# A helical minibinder against a YokE-like PH domain

The site on this YokE-like PH domain-containing protein from Desulfitibacter posed a problem of mixed chemistry. Its strands displayed aliphatic and aromatic side chains among charged ones, so a binder had to cover nonpolar surface while accommodating the charges beside it. The structures and changes in binding described here were all computed, not measured.

Target sequence: MSNLYNKLINFCDYCFEHKELILLQIFKTNDKLYQRVEALDYEYENDYIIFKADNQEEFLIMLDTTTTYIRLKPNISSEHIEFPREKEWGKKIIFEIIDKIHGHDIIFSIGVENEGFLQDYIREYIA

Starting binder: SNEERRKLLAELQRELNATAAELKEAFRRAAENNTPEIEEEIKRLTKEAIKILRAIKKIKKELQQ

This is the structural model for those sequences.
Amino acid sequence: MSNLYNKLINFCDYCFEHKELILLQIFKTNDKLYQRVEALDYEYENDYIIFKADNQEEFLIMLDTTTTYIRLKPNISSEHIEFPREKEWGKKIIFEIIDKIHGHDIIFSIGVENEGFLQDYIREYIA
Amino acid sequence: SNEERRKLLAELQRELNATAAELKEAFRRAAENNTPEIEEEIKRLTKEAIKILRAIKKIKKELQQ
Repeated sequence: MSNLYNKLINFCDYCFEHKELILLQIFKTNDKLYQRVEALDYEYENDYIIFKADNQEEFLIMLDTTTTYIRLKPNISSEHIEFPREKEWGKKIIFEIIDKIHGHDIIFSIGVENEGFLQDYIREYIA
Repeated sequence: SNEERRKLLAELQRELNATAAELKEAFRRAAENNTPEIEEEIKRLTKEAIKILRAIKKIKKELQQ
């Protein structure tokens, strides 16, 4: 069965173990970038992930609700991307968490700034 | 004392569920028409939810001892 939640947590652990900052992007329904965050640390409990930003601000992602789901990096094609601005970030994103709230999707894109590190991780642990 | 801990855990879980619902509604309103007031509400609700989550984590740890 799907273990994408576990894969997400393992990725976060791997990043911080290797001193790589997690890159978090928050998009609103109309593909408008709301916020971009570099996470210095994280914790999780009860199917919630807390990312701690470089300004000490904390961001919460709710994973186990009736309106959220996780997917791995989508196939990057401008014709098939729900979020056209991901072209700038396509090589840096590995997970998307989608919170579908009655016509107003909130999307959290999770990745790392270091593209080589990410591609090595994907090849070793995701492929 | 574990009975008291389990009662508190149940209450915190209910509070977390309520706060999560408020936070989802605030995100919906922000997606429709974002305002500084809604952004502040999202920040407040996020801090409240995180506080509740940390309290839950502490009690669960105490119950394992």

The 65-residue binder met the target with two helices. Helix 1 lay against the target's Met62, Ile101 and Ile106, while helix 2 covered Tyr48 and Ile50 and paired basic side chains with Glu43, Glu45 and Glu58. Each mutant was made from and compared with the template, meaning the best design up to that point. All replacements were in the binder.

## E32T, E39I and K43M

Together, E32T, E39I and K43M left predicted binding about the same. Binder Glu32 and Glu39 had only grazed the target's His104 and Tyr34, Lys43 had no lasting contact, and none of the new side chains found a partner. Binder Lys24 and Ala31 lost contacts with the target's Thr65 and His104, at no evident net cost. The template was unchanged.

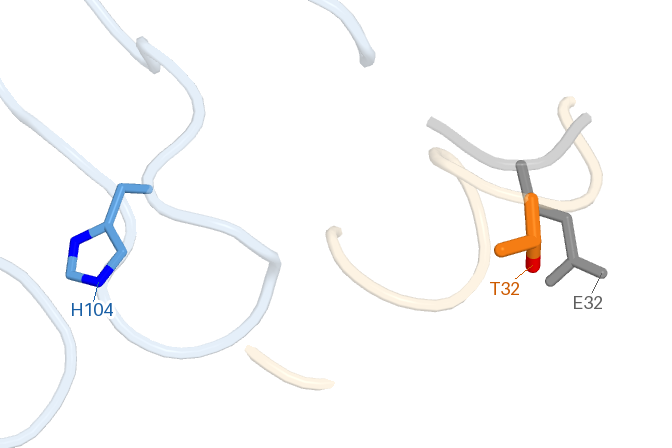
E32T is shown near the target's His104, with the old side chain in gray, the new one in orange and target residues in blue. Only one of the repeated predictions is pictured each time, with dashes for its possible hydrogen bonds; the text counts only contacts that most of the models share.

## F27W

F27W was predicted to improve binding. In helix 1, Phe27 had rested on the target's Ile106, whereas Trp27 lay against Ile26 and Lys28. The larger indole probably covered this surface better, since even a lysine offers a nonpolar stem. Binder Ala31 (through its backbone) and Glu39 also gained hydrogen bonds to the target's Thr29 and Tyr34, though some helix 1 contacts elsewhere lapsed. This mutant became the template.

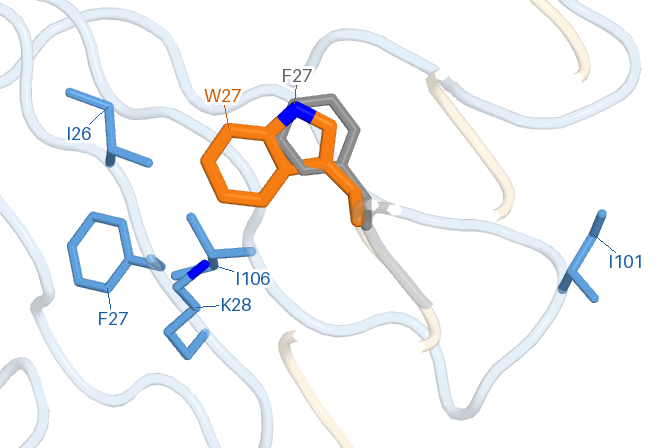
F27W is shown with the target's Ile26, Phe27, Lys28, Ile101 and Ile106.

## Q13H, A31Q and L53N

Combining Q13H, A31Q and L53N was predicted to impair binding severely. Binder Gln13 had hydrogen-bonded to the target's Asn46, Ala31 had sat against Thr29, and Leu53 had covered Glu45 and Tyr48. The mutant could not be placed reliably on the target, so its contacts were unknown. Losing the nonpolar Leu53 was one plausible cause, but the replacements could not be separated, and all were dropped.

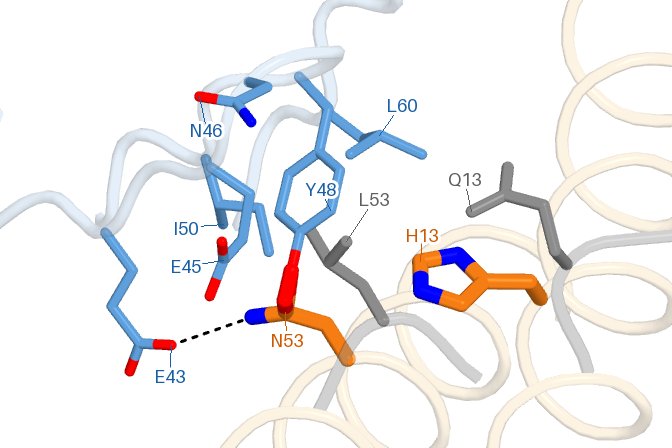
L53N and Q13H are shown with the target's Glu43, Glu45, Asn46, Tyr48, Ile50 and Leu60.

## K60R

K60R made no appreciable difference to predicted binding. Near the end of helix 2, arginine reproduced the lysine's salt bridge to the target's Glu45 and its hydrogen bond to Asn46, though not its packing against Glu45. Either basic side chain seemed to serve, and Lys60 stayed.

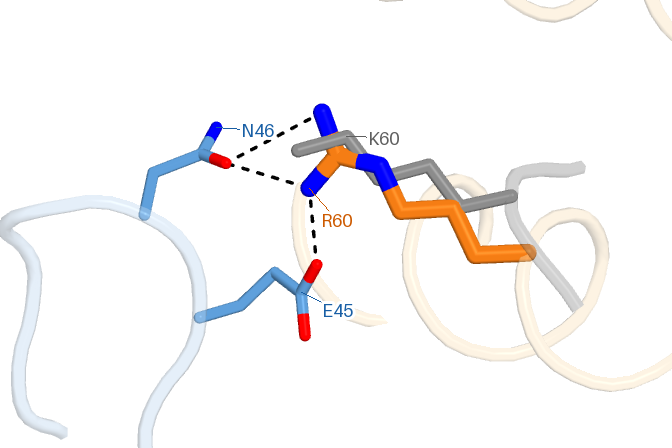
K60R is shown beside the target's Glu45 and Asn46.

## A30L

A large improvement in binding was predicted for A30L. Ala30, in helix 1, had scarcely reached the target's Lys28, but leucine packed against both Lys28 and Tyr34. Binder Trp27 gained contact with the target's Tyr34 and Ile106, and binder Glu39 also settled against Tyr34. Leucine appeared to fill a gap and complete a nonpolar cluster around the tyrosine ring. It was carried forward.

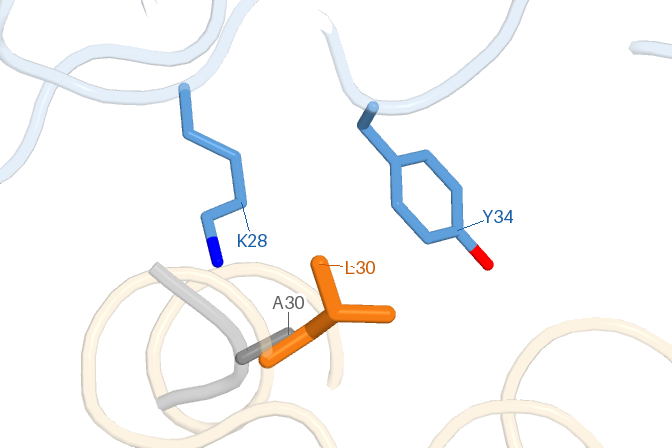
A30L is shown with the target's Lys28 and Tyr34.

## E39D

With E39D, predicted binding was essentially unchanged. The shorter acid, early in helix 2, kept both the hydrogen bond and the packing with the target's Tyr34, suggesting that the extra methylene was dispensable. Elsewhere, binder Lys24 switched its salt bridge from the target's Asp99 to Asp64. The template retained Glu39.

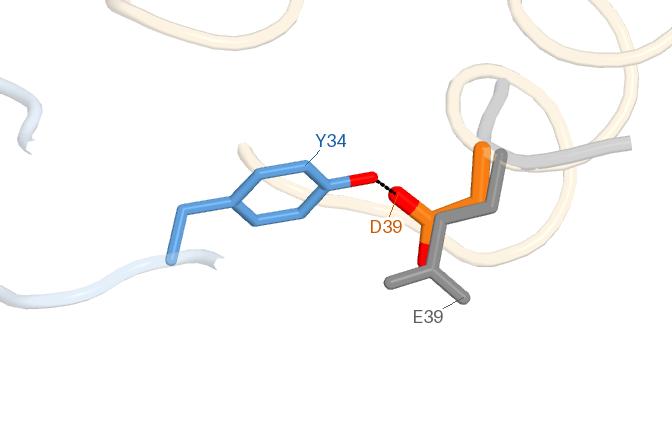
E39D is shown next to the target's Tyr34.

## L23K

L23K was predicted to impair binding. Leu23, in helix 1, had packed against the target's Met62; lysine gave that up and hydrogen-bonded to the backbone of Leu60. One hydrogen bond probably did not repay the lost packing and the cost of bringing a charge into nonpolar surroundings. Leu23 was kept.

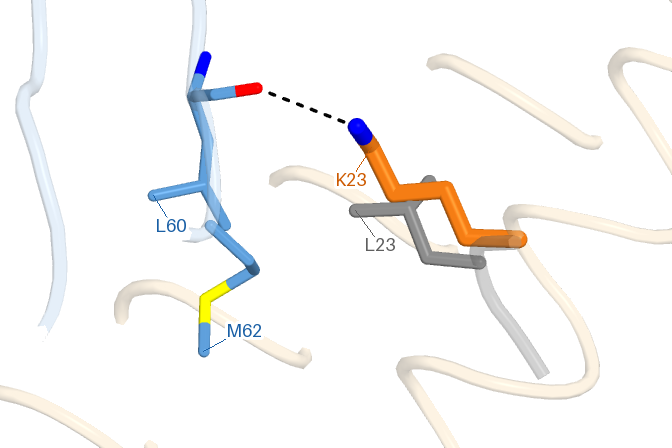
L23K is shown with the target's Leu60 and Met62.

## N34K, K43R and T46I

Binding was predicted to suffer when N34K, K43R and T46I were made together. Lys34, in the binder's loop, packed on the target's Tyr34 and Ile46 on its Leu60, where the old side chains had made only glancing contact. Arg43 lost the lysine's slight contact with the target's Glu57. These changes did not explain the decline, although Lys34 may have been repelled by the target's nearby Lys28. The mutant was set aside.

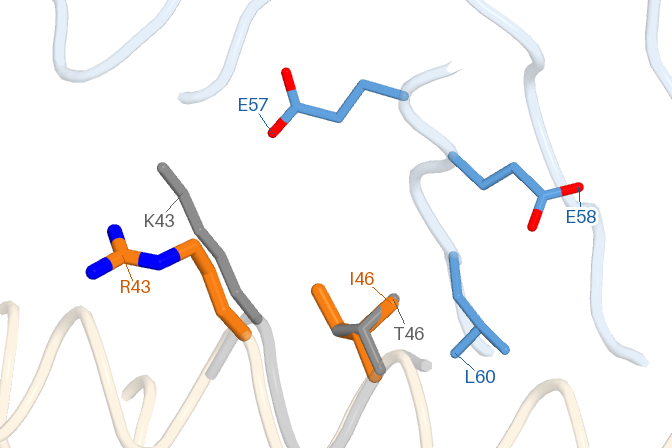
T46I and K43R are shown with the target's Glu57, Glu58 and Leu60.

## L30I, A49F and R54Q

The mutant carrying L30I, A49F and R54Q was predicted to bind far more weakly. Ile30 still touched the target's Tyr34 but no longer Lys28. Phe49 reached the target's Tyr48 and Leu60, well beyond the alanine's range, while Gln54 lost the arginine's salt bridges to Glu43 and Glu58. Lost charge pairing, poorer fit at position 30 or crowding by the new ring could each have contributed. None was retained.

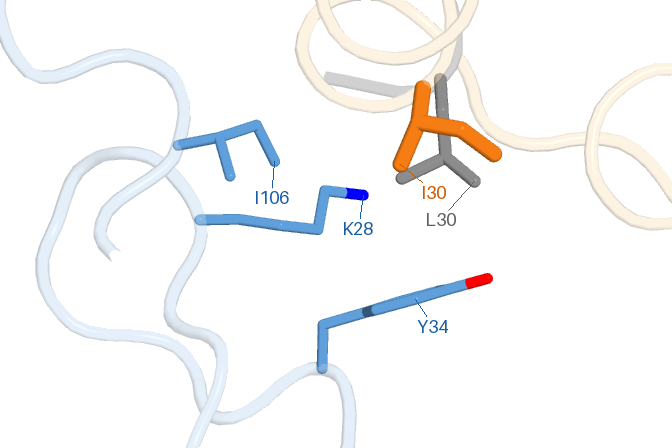
L30I is shown with the target's Lys28, Tyr34 and Ile106.

## L16A, K24H and E39D

L16A, K24H and E39D were jointly predicted to improve binding. Ala16 gave up the leucine's packing on the target's Tyr48. Lys24 had contacted the target's Met62, Thr67 and Asp99; His24 instead packed on Ile101 and replaced the salt bridge to Asp99 with a hydrogen bond. Asp39 held the target's Tyr34 as before.

The wider interface also shifted: binder Leu23 left the target's Met62, Leu53 gained Leu60, and Lys57 took over from Lys60 in the salt bridge to Glu45. E39D had been neutral alone, which pointed toward the other replacements without distinguishing between them. All three entered the template.

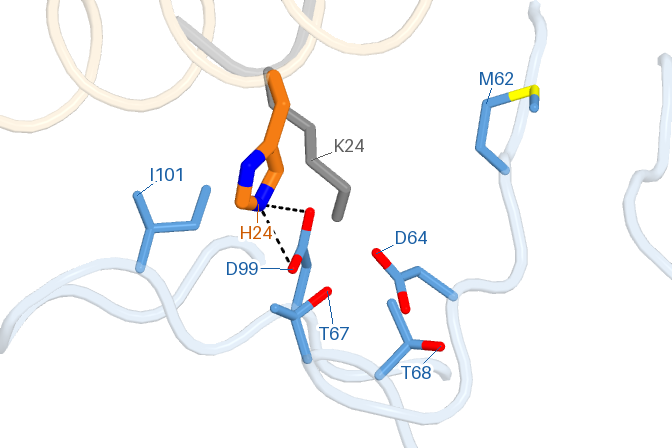
K24H is shown with the target's Met62, Asp64, Thr67, Thr68, Asp99 and Ile101.

## L23S, A31E and E32Q

L23S, A31E and E32Q, all in helix 1, were predicted to impair binding as a group. Ser23 and Gln32 lost faint contacts with the target's Leu60 and His104. Ala31 had lain against the target's His104 and Ile106, whereas Glu31 touched Lys28, Thr29 and His104 and hydrogen-bonded to Thr29. Binder Trp27 and Arg28 lost their packing on the target's Phe108 and Ile101, so the larger glutamate may have displaced the helix, though it was never tested alone. The template stood.

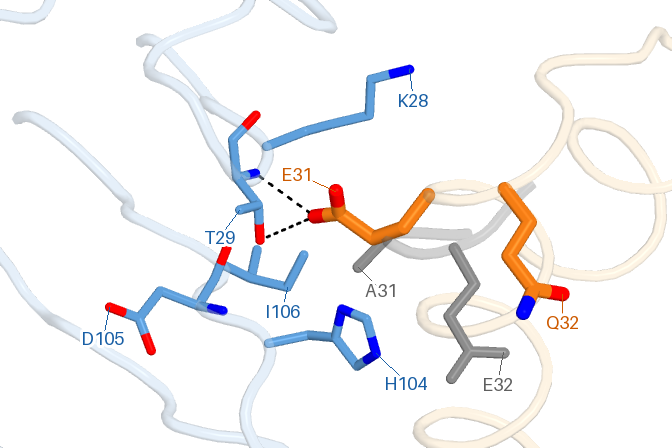
A31E and E32Q are shown with the target's Lys28, Thr29, His104, Asp105 and Ile106.

## H24S

Predicted binding hardly moved with H24S. Serine lost the histidine's hydrogen bond to the target's Asp99 and only brushed Ile101. Those contacts therefore seemed to contribute little, and were unlikely to explain the earlier gain in the mutant containing K24H. His24 remained in the template.

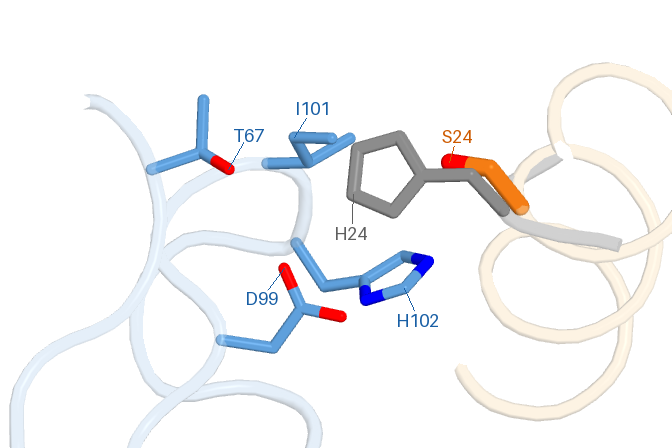
H24S is shown with the target's Thr67, Asp99, Ile101 and His102.

## L53A, R54N and K57L

A steep loss of binding was predicted for L53A, R54N and K57L together. Ala53 kept contact with the target's Tyr48 but fell short of Leu60. Asn54 lost the salt bridges to the target's Glu43 and Glu58, and Leu57 lay against Glu45 with no charge to pair with it. Helix 2 thus shed both nonpolar bulk and its match to the acidic patch, probably explaining the loss, though the shares were unknown. The mutant was discarded.

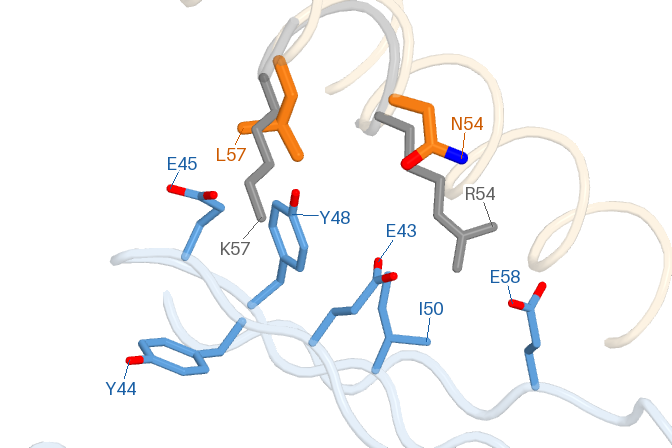
K57L and R54N are shown with the target's Glu43, Tyr44, Glu45, Tyr48, Ile50 and Glu58.

## A20V, N34Q and I59V

The combination of A20V, N34Q and I59V was predicted to improve binding. Val20 packed on the target's Met62, which alanine had only skimmed. In the loop, the longer Gln34 hydrogen-bonded to the target's Lys28 and lay against Tyr34, and binder Leu30 regained packing on Lys28. Position 59 had no lasting contact before or after. Extra reach at positions 20 and 34 was the likeliest explanation, although neither was isolated. This mutant became the template.

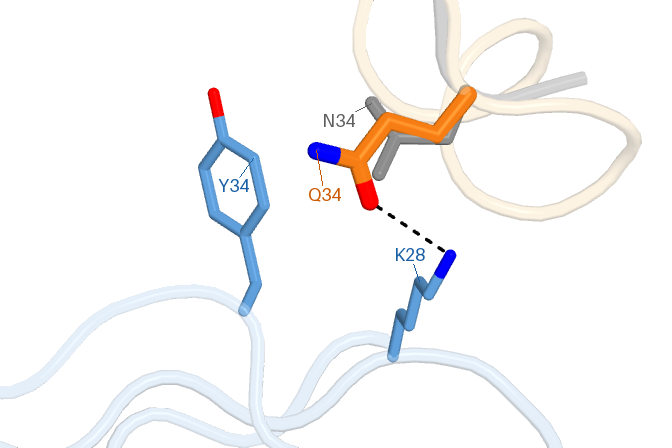
N34Q is shown with the target's Lys28 and Tyr34.

## I50Q

I50Q alone was predicted to impair binding greatly. The binder's Ile50, in helix 2, had packed against the target's Ile50, Glu58 and Leu60; glutamine kept only the first. Binder His24 and Arg28, on the other helix, also lost their packing on the target's Ile101. A flexible polar amide seemed a poor substitute for a branched hydrocarbon on this largely nonpolar patch. Isoleucine stayed.

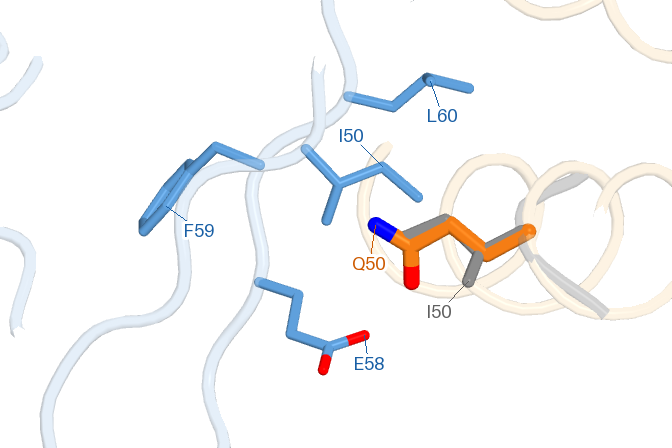
I50Q is shown with the target's Ile50, Glu58, Phe59 and Leu60.

## A31M, E32Y and K57H

Weaker binding was predicted for A31M, E32Y and K57H together. Met31 added the target's Lys28 and Ile106 to the alanine's contact with His104, while Tyr32 found no partner. His57 exchanged the salt bridge to the target's Glu45 for a hydrogen bond. Binder Trp27 shifted from the target's Phe108 toward Ile101, and Leu30 lost Lys28. Crowding at position 31 or the lost charge at 57 could have been responsible. The template was retained.

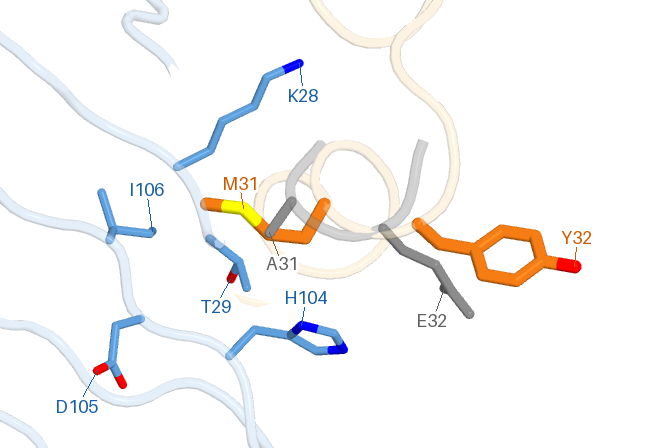
A31M and E32Y are shown with the target's Lys28, Thr29, His104, Asp105 and Ile106.

## L30A

Reverting with L30A was predicted to impair binding. Alanine lost the leucine's packing on the target's Tyr34 and was left just grazing Lys28. This supported the inference that leucine filled a useful space, even after other changes around it. Leu30 was kept.

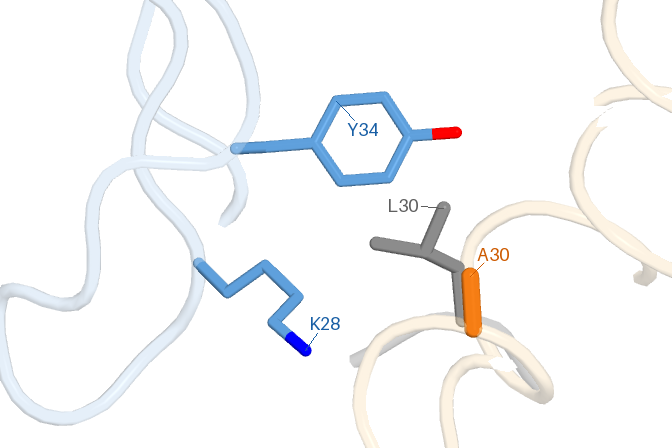
L30A is shown beside the target's Lys28 and Tyr34.

## The final design

The best design was the template that emerged from A20V, N34Q and I59V, and it also carried L16A, K24H, F27W, A30L and E39D. Its interface was modelled with confidence, and it was predicted to bind far better than the starting design.

Final sequence: SNEERRKLLAELQREANATVAELHEAWRRLAENQTPEIDEEIKRLTKEAIKILRAIKKVKKELQQ

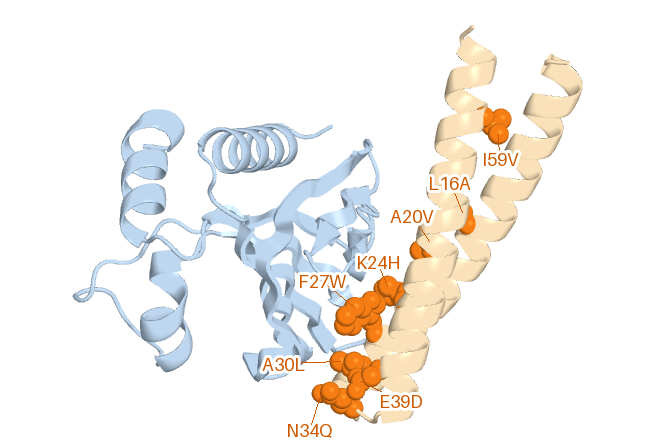
The final complex is shown with the target in pale blue, the binder in pale orange and side chains that differ from the start as orange spheres.

## What the target wanted from a binder

The predictions favored nonpolar anchors on both helices. On helix 1, these were a large aromatic, Trp27, over the target's Ile26, Tyr34, Ile106 and Phe108, and Leu30 against its Lys28 and Tyr34. On helix 2, Ile50 covered the target's Ile50, Glu58 and Leu60. Each was supported by a single replacement.

Evidence from combined replacements also favored a nonpolar Leu53 over the target's Tyr48 and Leu60, basic Arg54 and Lys57 facing its Glu43, Glu58 and Glu45, and a small Ala31 beside its His104. Val20 and a neutral polar Gln34 plausibly added support. Binder position 24 tolerated histidine or serine, 39 either acid, and 60 lysine or arginine.

The predictions argued against glutamine at binder position 50, lysine at 23 and alanine at 30, and less directly against enlarging position 31 or removing the positive charges facing the acidic patch. Added contacts did not by themselves mean better predicted binding, particularly when existing packing or salt bridges were lost along the way.